Side-chain recognition between a minibinder and a DUF2203 family protein

A phenylalanine stood out from one helix of the target, a DUF2203 family protein from Chloroflexota, with leucines around it and an aspartate and a histidine close by. Variants of a 94-residue minibinder were ranked against this surface. All structures and outcomes were computed predictions, untested by experiment.

Target sequence: MTKYYTPTEANNLLEIVRPMVGEMMTIAERIQASQPALWDLAKKSAGNGGNATLSKLLPDFDRLHVLLHQIQDMDIEIKDPISGLIDFVALKDDREIYLCWKYGEEQIRFWHEIEAGFIGRQIIDWE

Starting binder: NLEKKLIAMVDSKGMDADKLDELTSKALKHVDDAETDNKDEKEVAQLLLGQIKRLISEGLLRVAKWAFKENAWFLVAFLEVNGKKDDFDKDVSN

The binder's third helix lay across that phenylalanine, F61, while its fourth reached target W39 and the target loop from I78 to I82. Each round made substitutions in the working design, the best binder up to that point, and was judged against it.

For the R54E and R62Q variant of round 1, predicted binding strength shrank. Binder R54 had formed a salt bridge with target D62, while binder R62 had sat near the like charge of target K79. Losing the bridge may have outweighed any relief of repulsion, but the variant gave no reliable pose to inspect.

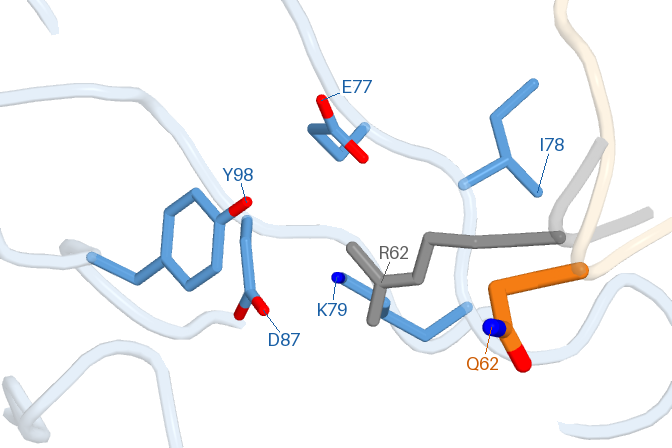
R62Q near target I78, K79 and D87, with the old side chain gray, the new one orange and target residues blue. Here and below, any dashes link polar atoms that lie close in one sampled model; the discussion ignores those that don't recur across predictions.

In round 2, L48Q with W66F seemed to hurt modelled binding severely. Binder L48 had rested on target F61, and binder W66 on the target loop at D80, P81 and I82. A polar amide and a smaller ring could have weakened both patches, though their shares could not be separated.

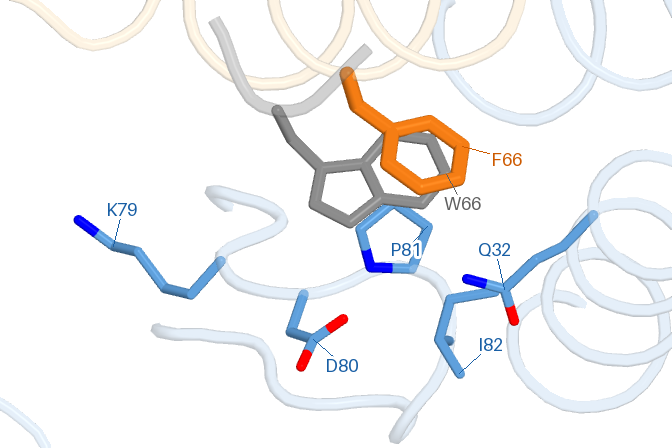
W66F beside target D80, P81 and I82.

Introduced alone in round 3, R54E was a setback for predicted binding. The arginine had paired with target D62 and leaned on target H65. The glutamate could not be placed with confidence, but it would presumably have set one negative charge against another.

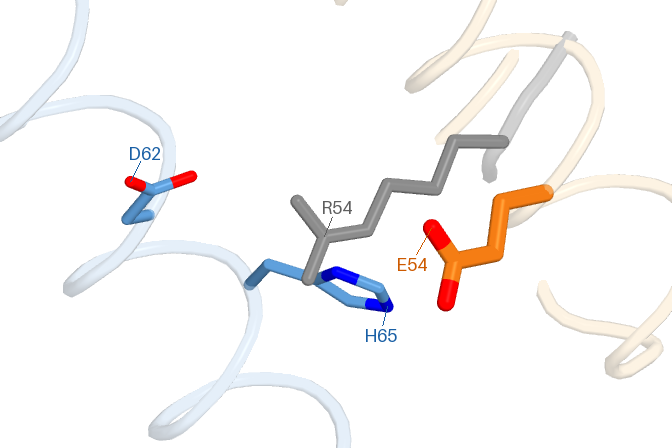
R54E with target D62 and H65.

With W66H in place in round 4, computed binding fell. Histidine is smaller and more polar than tryptophan, and probably could not cover target P81 and I82 as well. A need for a broad ring here would also fit round 2.

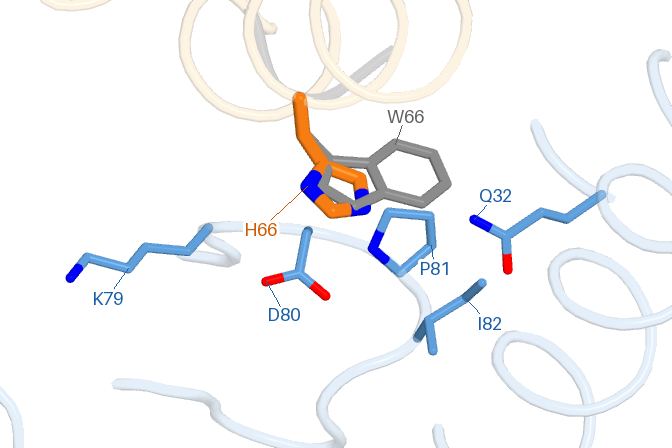
W66H, laid onto the working design's pose, near target D80, P81 and I82.

Round 5 tested F74A, and the predicted consequence for complex formation was a loss. This phenylalanine of the binder's fourth helix had lain against target W39, an aromatic contact that a methyl group was unlikely to replace.

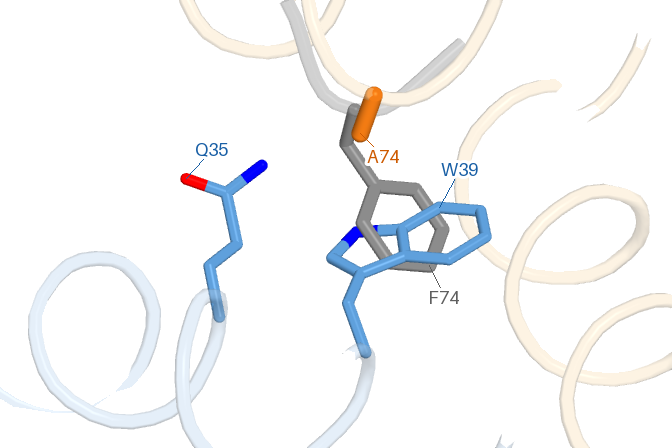
F74A beside target Q35 and W39.

For the R54Y and V63S variant of round 6, expected affinity declined. Tyrosine lacked the charge to bridge to target D62, and serine put a hydroxyl where valine had met the nonpolar target residues L68 and I78. Either change could have been responsible.

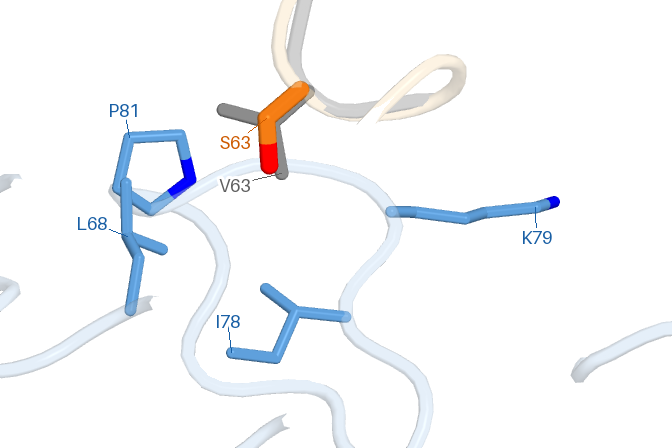
V63S, superimposed on the working design's pose, near target L68, I78 and P81.

The E43F substitution in round 7 appeared to harm predicted binding. Binder E43 had only grazed target L54, and the variant had no dependable pose, so the contacts did not explain the result.

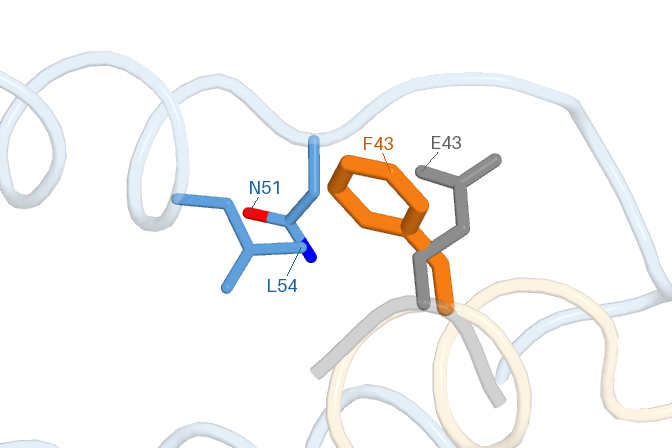
E43F near target N51 and L54.

Introduced in round 8, E41A was a large improvement for modelled binding. The glutamate, on the binder's third helix, had lain against target W39, whereas alanine settled on target L41. The preceding binder loop also engaged: D37 touched target A46 and made a backbone hydrogen bond with target G47, and N38 bonded to the backbone of target L41. Removing a charge from nonpolar surroundings probably let this end of the helix sit closer. The variant became the working design.

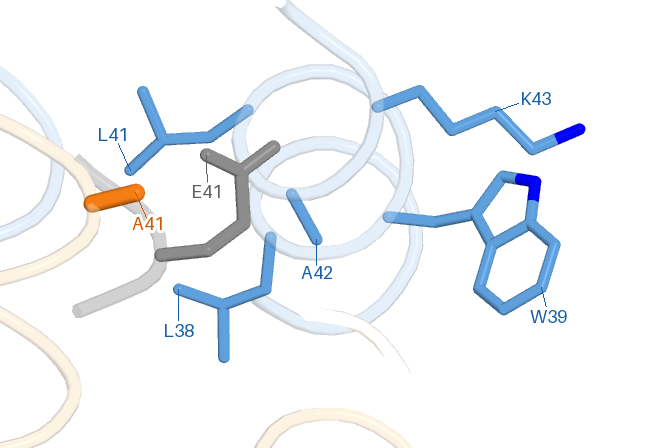
E41A among target L38, W39, L41 and A42.

With A41V and V44K in place in round 9, predicted binding fell sharply. Binder A41 had touched target L41, and binder V44 had nestled among target L38, L41 and L54. Valine may have crowded the first site, or lysine may have forced a charge into the second.

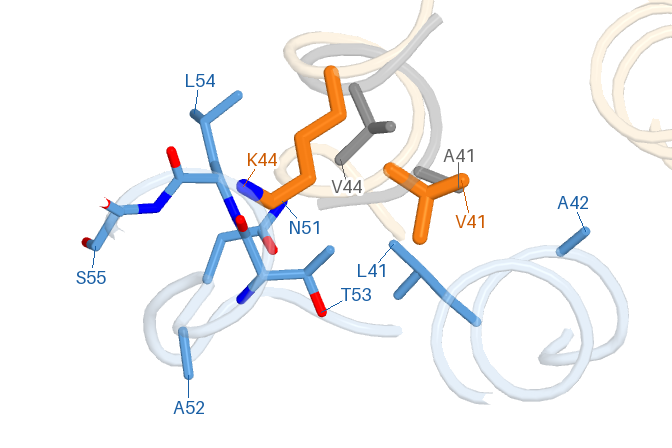
V44K and A41V, laid onto the working design's pose, near target L41, T53 and L54.

Round 10 tested G59N, which made little difference to predicted complex formation. In this binder loop, asparagine merely brushed target Q72, as glycine had. Binder L47 lost its contact with target F61, and the substitution was not kept.

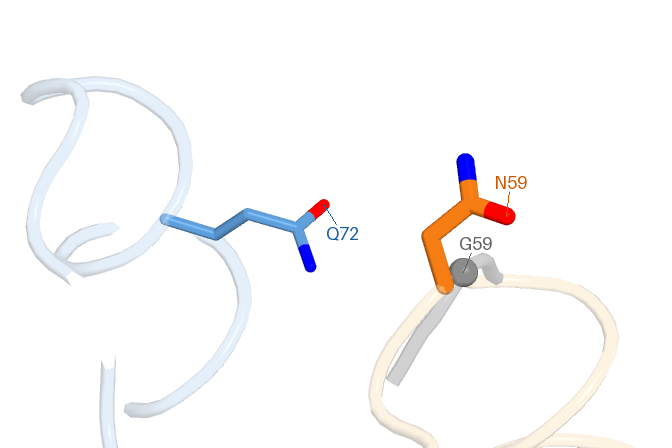
G59N beside target Q72.

For the D40E variant of round 11, computed binding strength persisted. The binder's aspartate had contacted target G47 and N51. The longer glutamate kept N51, reached target L41 and formed a salt bridge with target K44, but the backbone bonds from binder positions 39 and 40 to target G47 disappeared. The trade was apparently even, and D40 stayed.

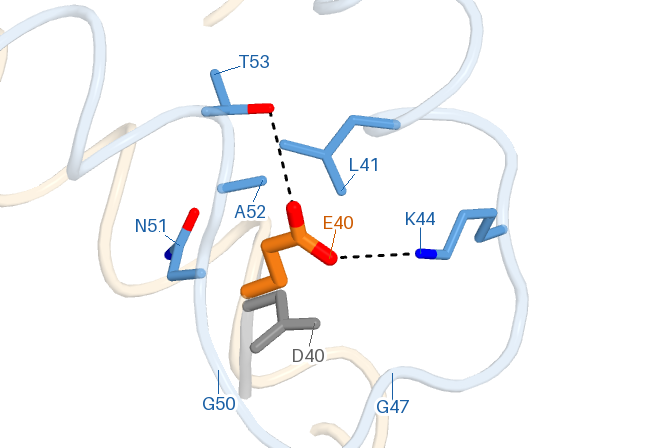
D40E among target L41, K44, G47 and N51.

In round 12, L47F seemed to help predicted binding. The binder's leucine had touched target L54, L58 and F61, and phenylalanine kept these while adding target L57. The larger ring probably filled this hydrophobic patch more completely. Contacts also shifted elsewhere, with binder E43 gaining a hydrogen bond to target N51 and binder V44 leaving target L38. F47 was carried forward.

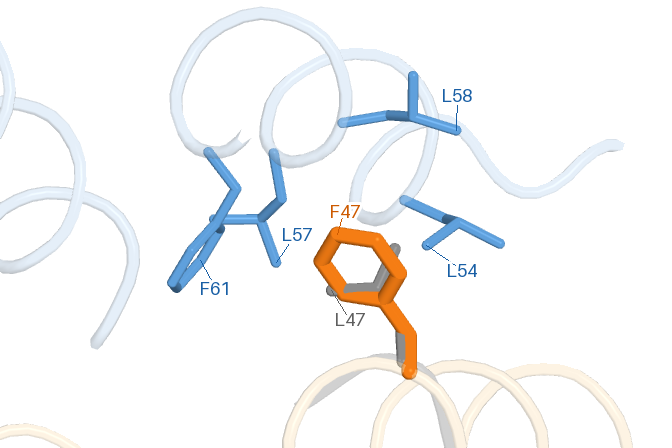
L47F against target L54, L57, L58 and F61.

Introduced together in round 13, L55F and V63A improved modelled binding. Binder L55 had rested on target H65 alone, whereas phenylalanine also spread over target F61, L64 and L68. Alanine only skimmed target L68 and P81, on which valine had packed. One side chain may have made room for the other near L68, but neither substitution was tested alone. Both entered the working design.

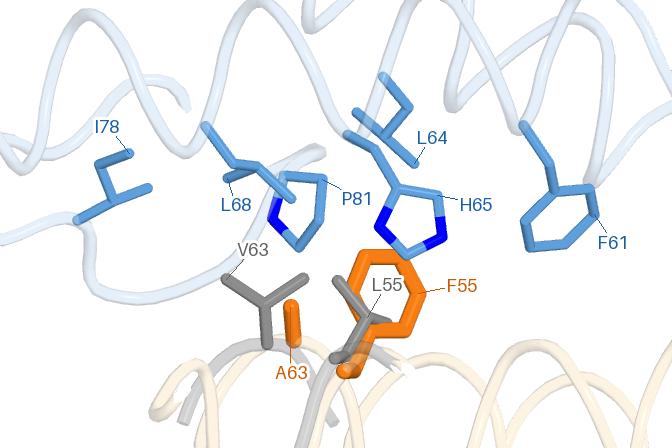
L55F and V63A with target F61, L64, H65, L68 and P81.

With Q51Y and W73G in place in round 14, expected binding rose. Binder Q51 had touched target F61 and hydrogen-bonded to target H65. Tyrosine lay against both, and bonded to the target's D62 side chain and its backbone at F61 and D62. Glycine gave up the tryptophan's contacts with target Q35, L38 and W39, and binder R54 lost its salt bridge, while binder W66 and V81 gained target I82 and K43, respectively. Tyrosine plausibly suited this partly polar patch, but the gain belonged to the pair, and both were kept.

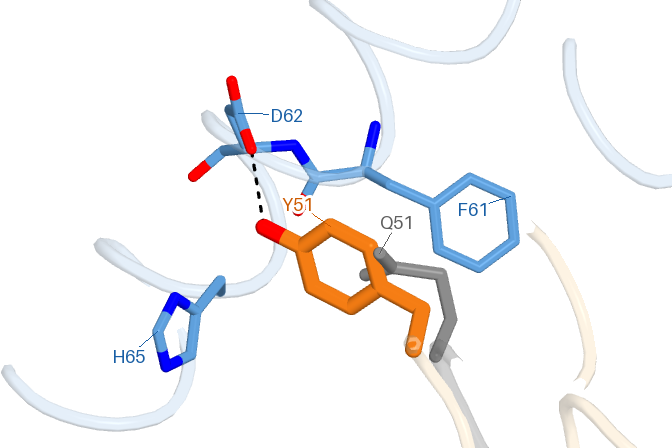
Q51Y beside target F61, D62 and H65.

Round 15 combined N38Y and F55W, with no clear consequence for predicted binding. Binder N38 had bonded to the target backbone at L41 and K44. Tyrosine instead touched target S45, and neighboring backbone bonds to target G47 were lost. Tryptophan kept the phenylalanine's partners, adding target L64 and a hydrogen bond to target H65. The effects may have cancelled, and neither substitution was retained.

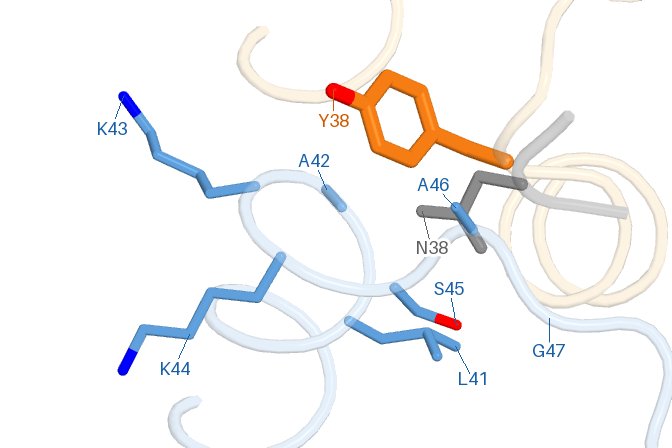
N38Y near target L41, K44, S45 and G47.

When D40E was tried again in round 16, modelled binding strength held steady. Glutamate gained target L41 and a hydrogen bond to target T53, but surrendered the aspartate's contacts with target G47, N48 and G49. This again looked like an even exchange, and the working design was unchanged.

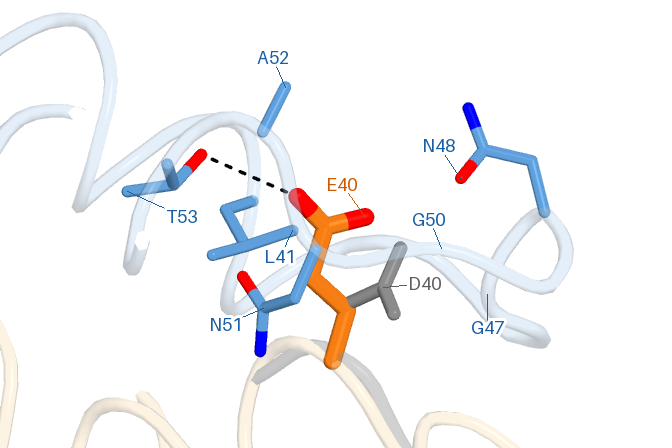
D40E among target L41, G47, N48, N51 and T53.

The best design overall was that of round 14, carrying E41A, L47F, Q51Y, L55F, V63A and W73G. Its predicted binding ranked far above that of the start, and its interface was modelled with confidence.

Final binder: NLEKKLIAMVDSKGMDADKLDELTSKALKHVDDAETDNKDAKEVAQFLLGYIKRFISEGLLRAAKWAFKENAGFLVAFLEVNGKKDDFDKDVSN

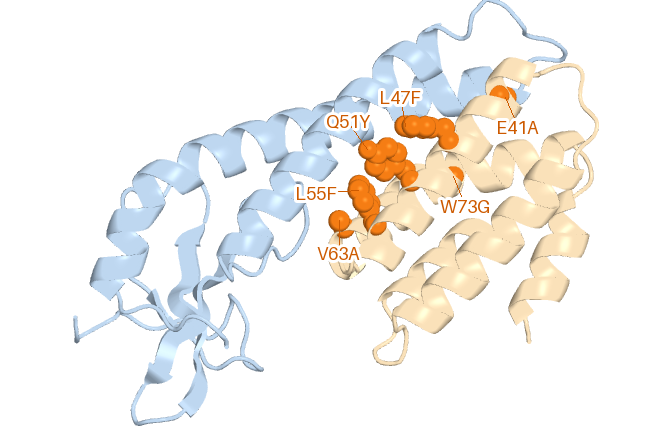
The whole final complex, with the target pale blue, the binder pale orange and side chains that differ from the start as orange spheres.

Against this target, the predictions favored an aromatic face on the binder's third helix. Binder F47, Y51 and F55, supported by V44 and L48, covered the target helix around F61, with the tyrosine also bonding to target D62. Of the three rings, only F47 was tested alone. The predictions also favored a small nonpolar residue at binder position 41, beside a polar stretch from D37 to D40 that held the target loop around G47. On the fourth helix, they favored the large rings of W66 and F74.

Binder position 40 accepted either acid, position 59 accepted asparagine, and small residues at 63 and 73 were accommodated alongside their partner substitutions. The predictions disfavored glutamate at binder position 41 and, in the starting design, glutamate at 54, phenylalanine at 43 and smaller side chains at 66 or 74. The steepest predicted losses came from paired substitutions that included a charged or polar residue at the hydrophobic binder positions 44 or 48.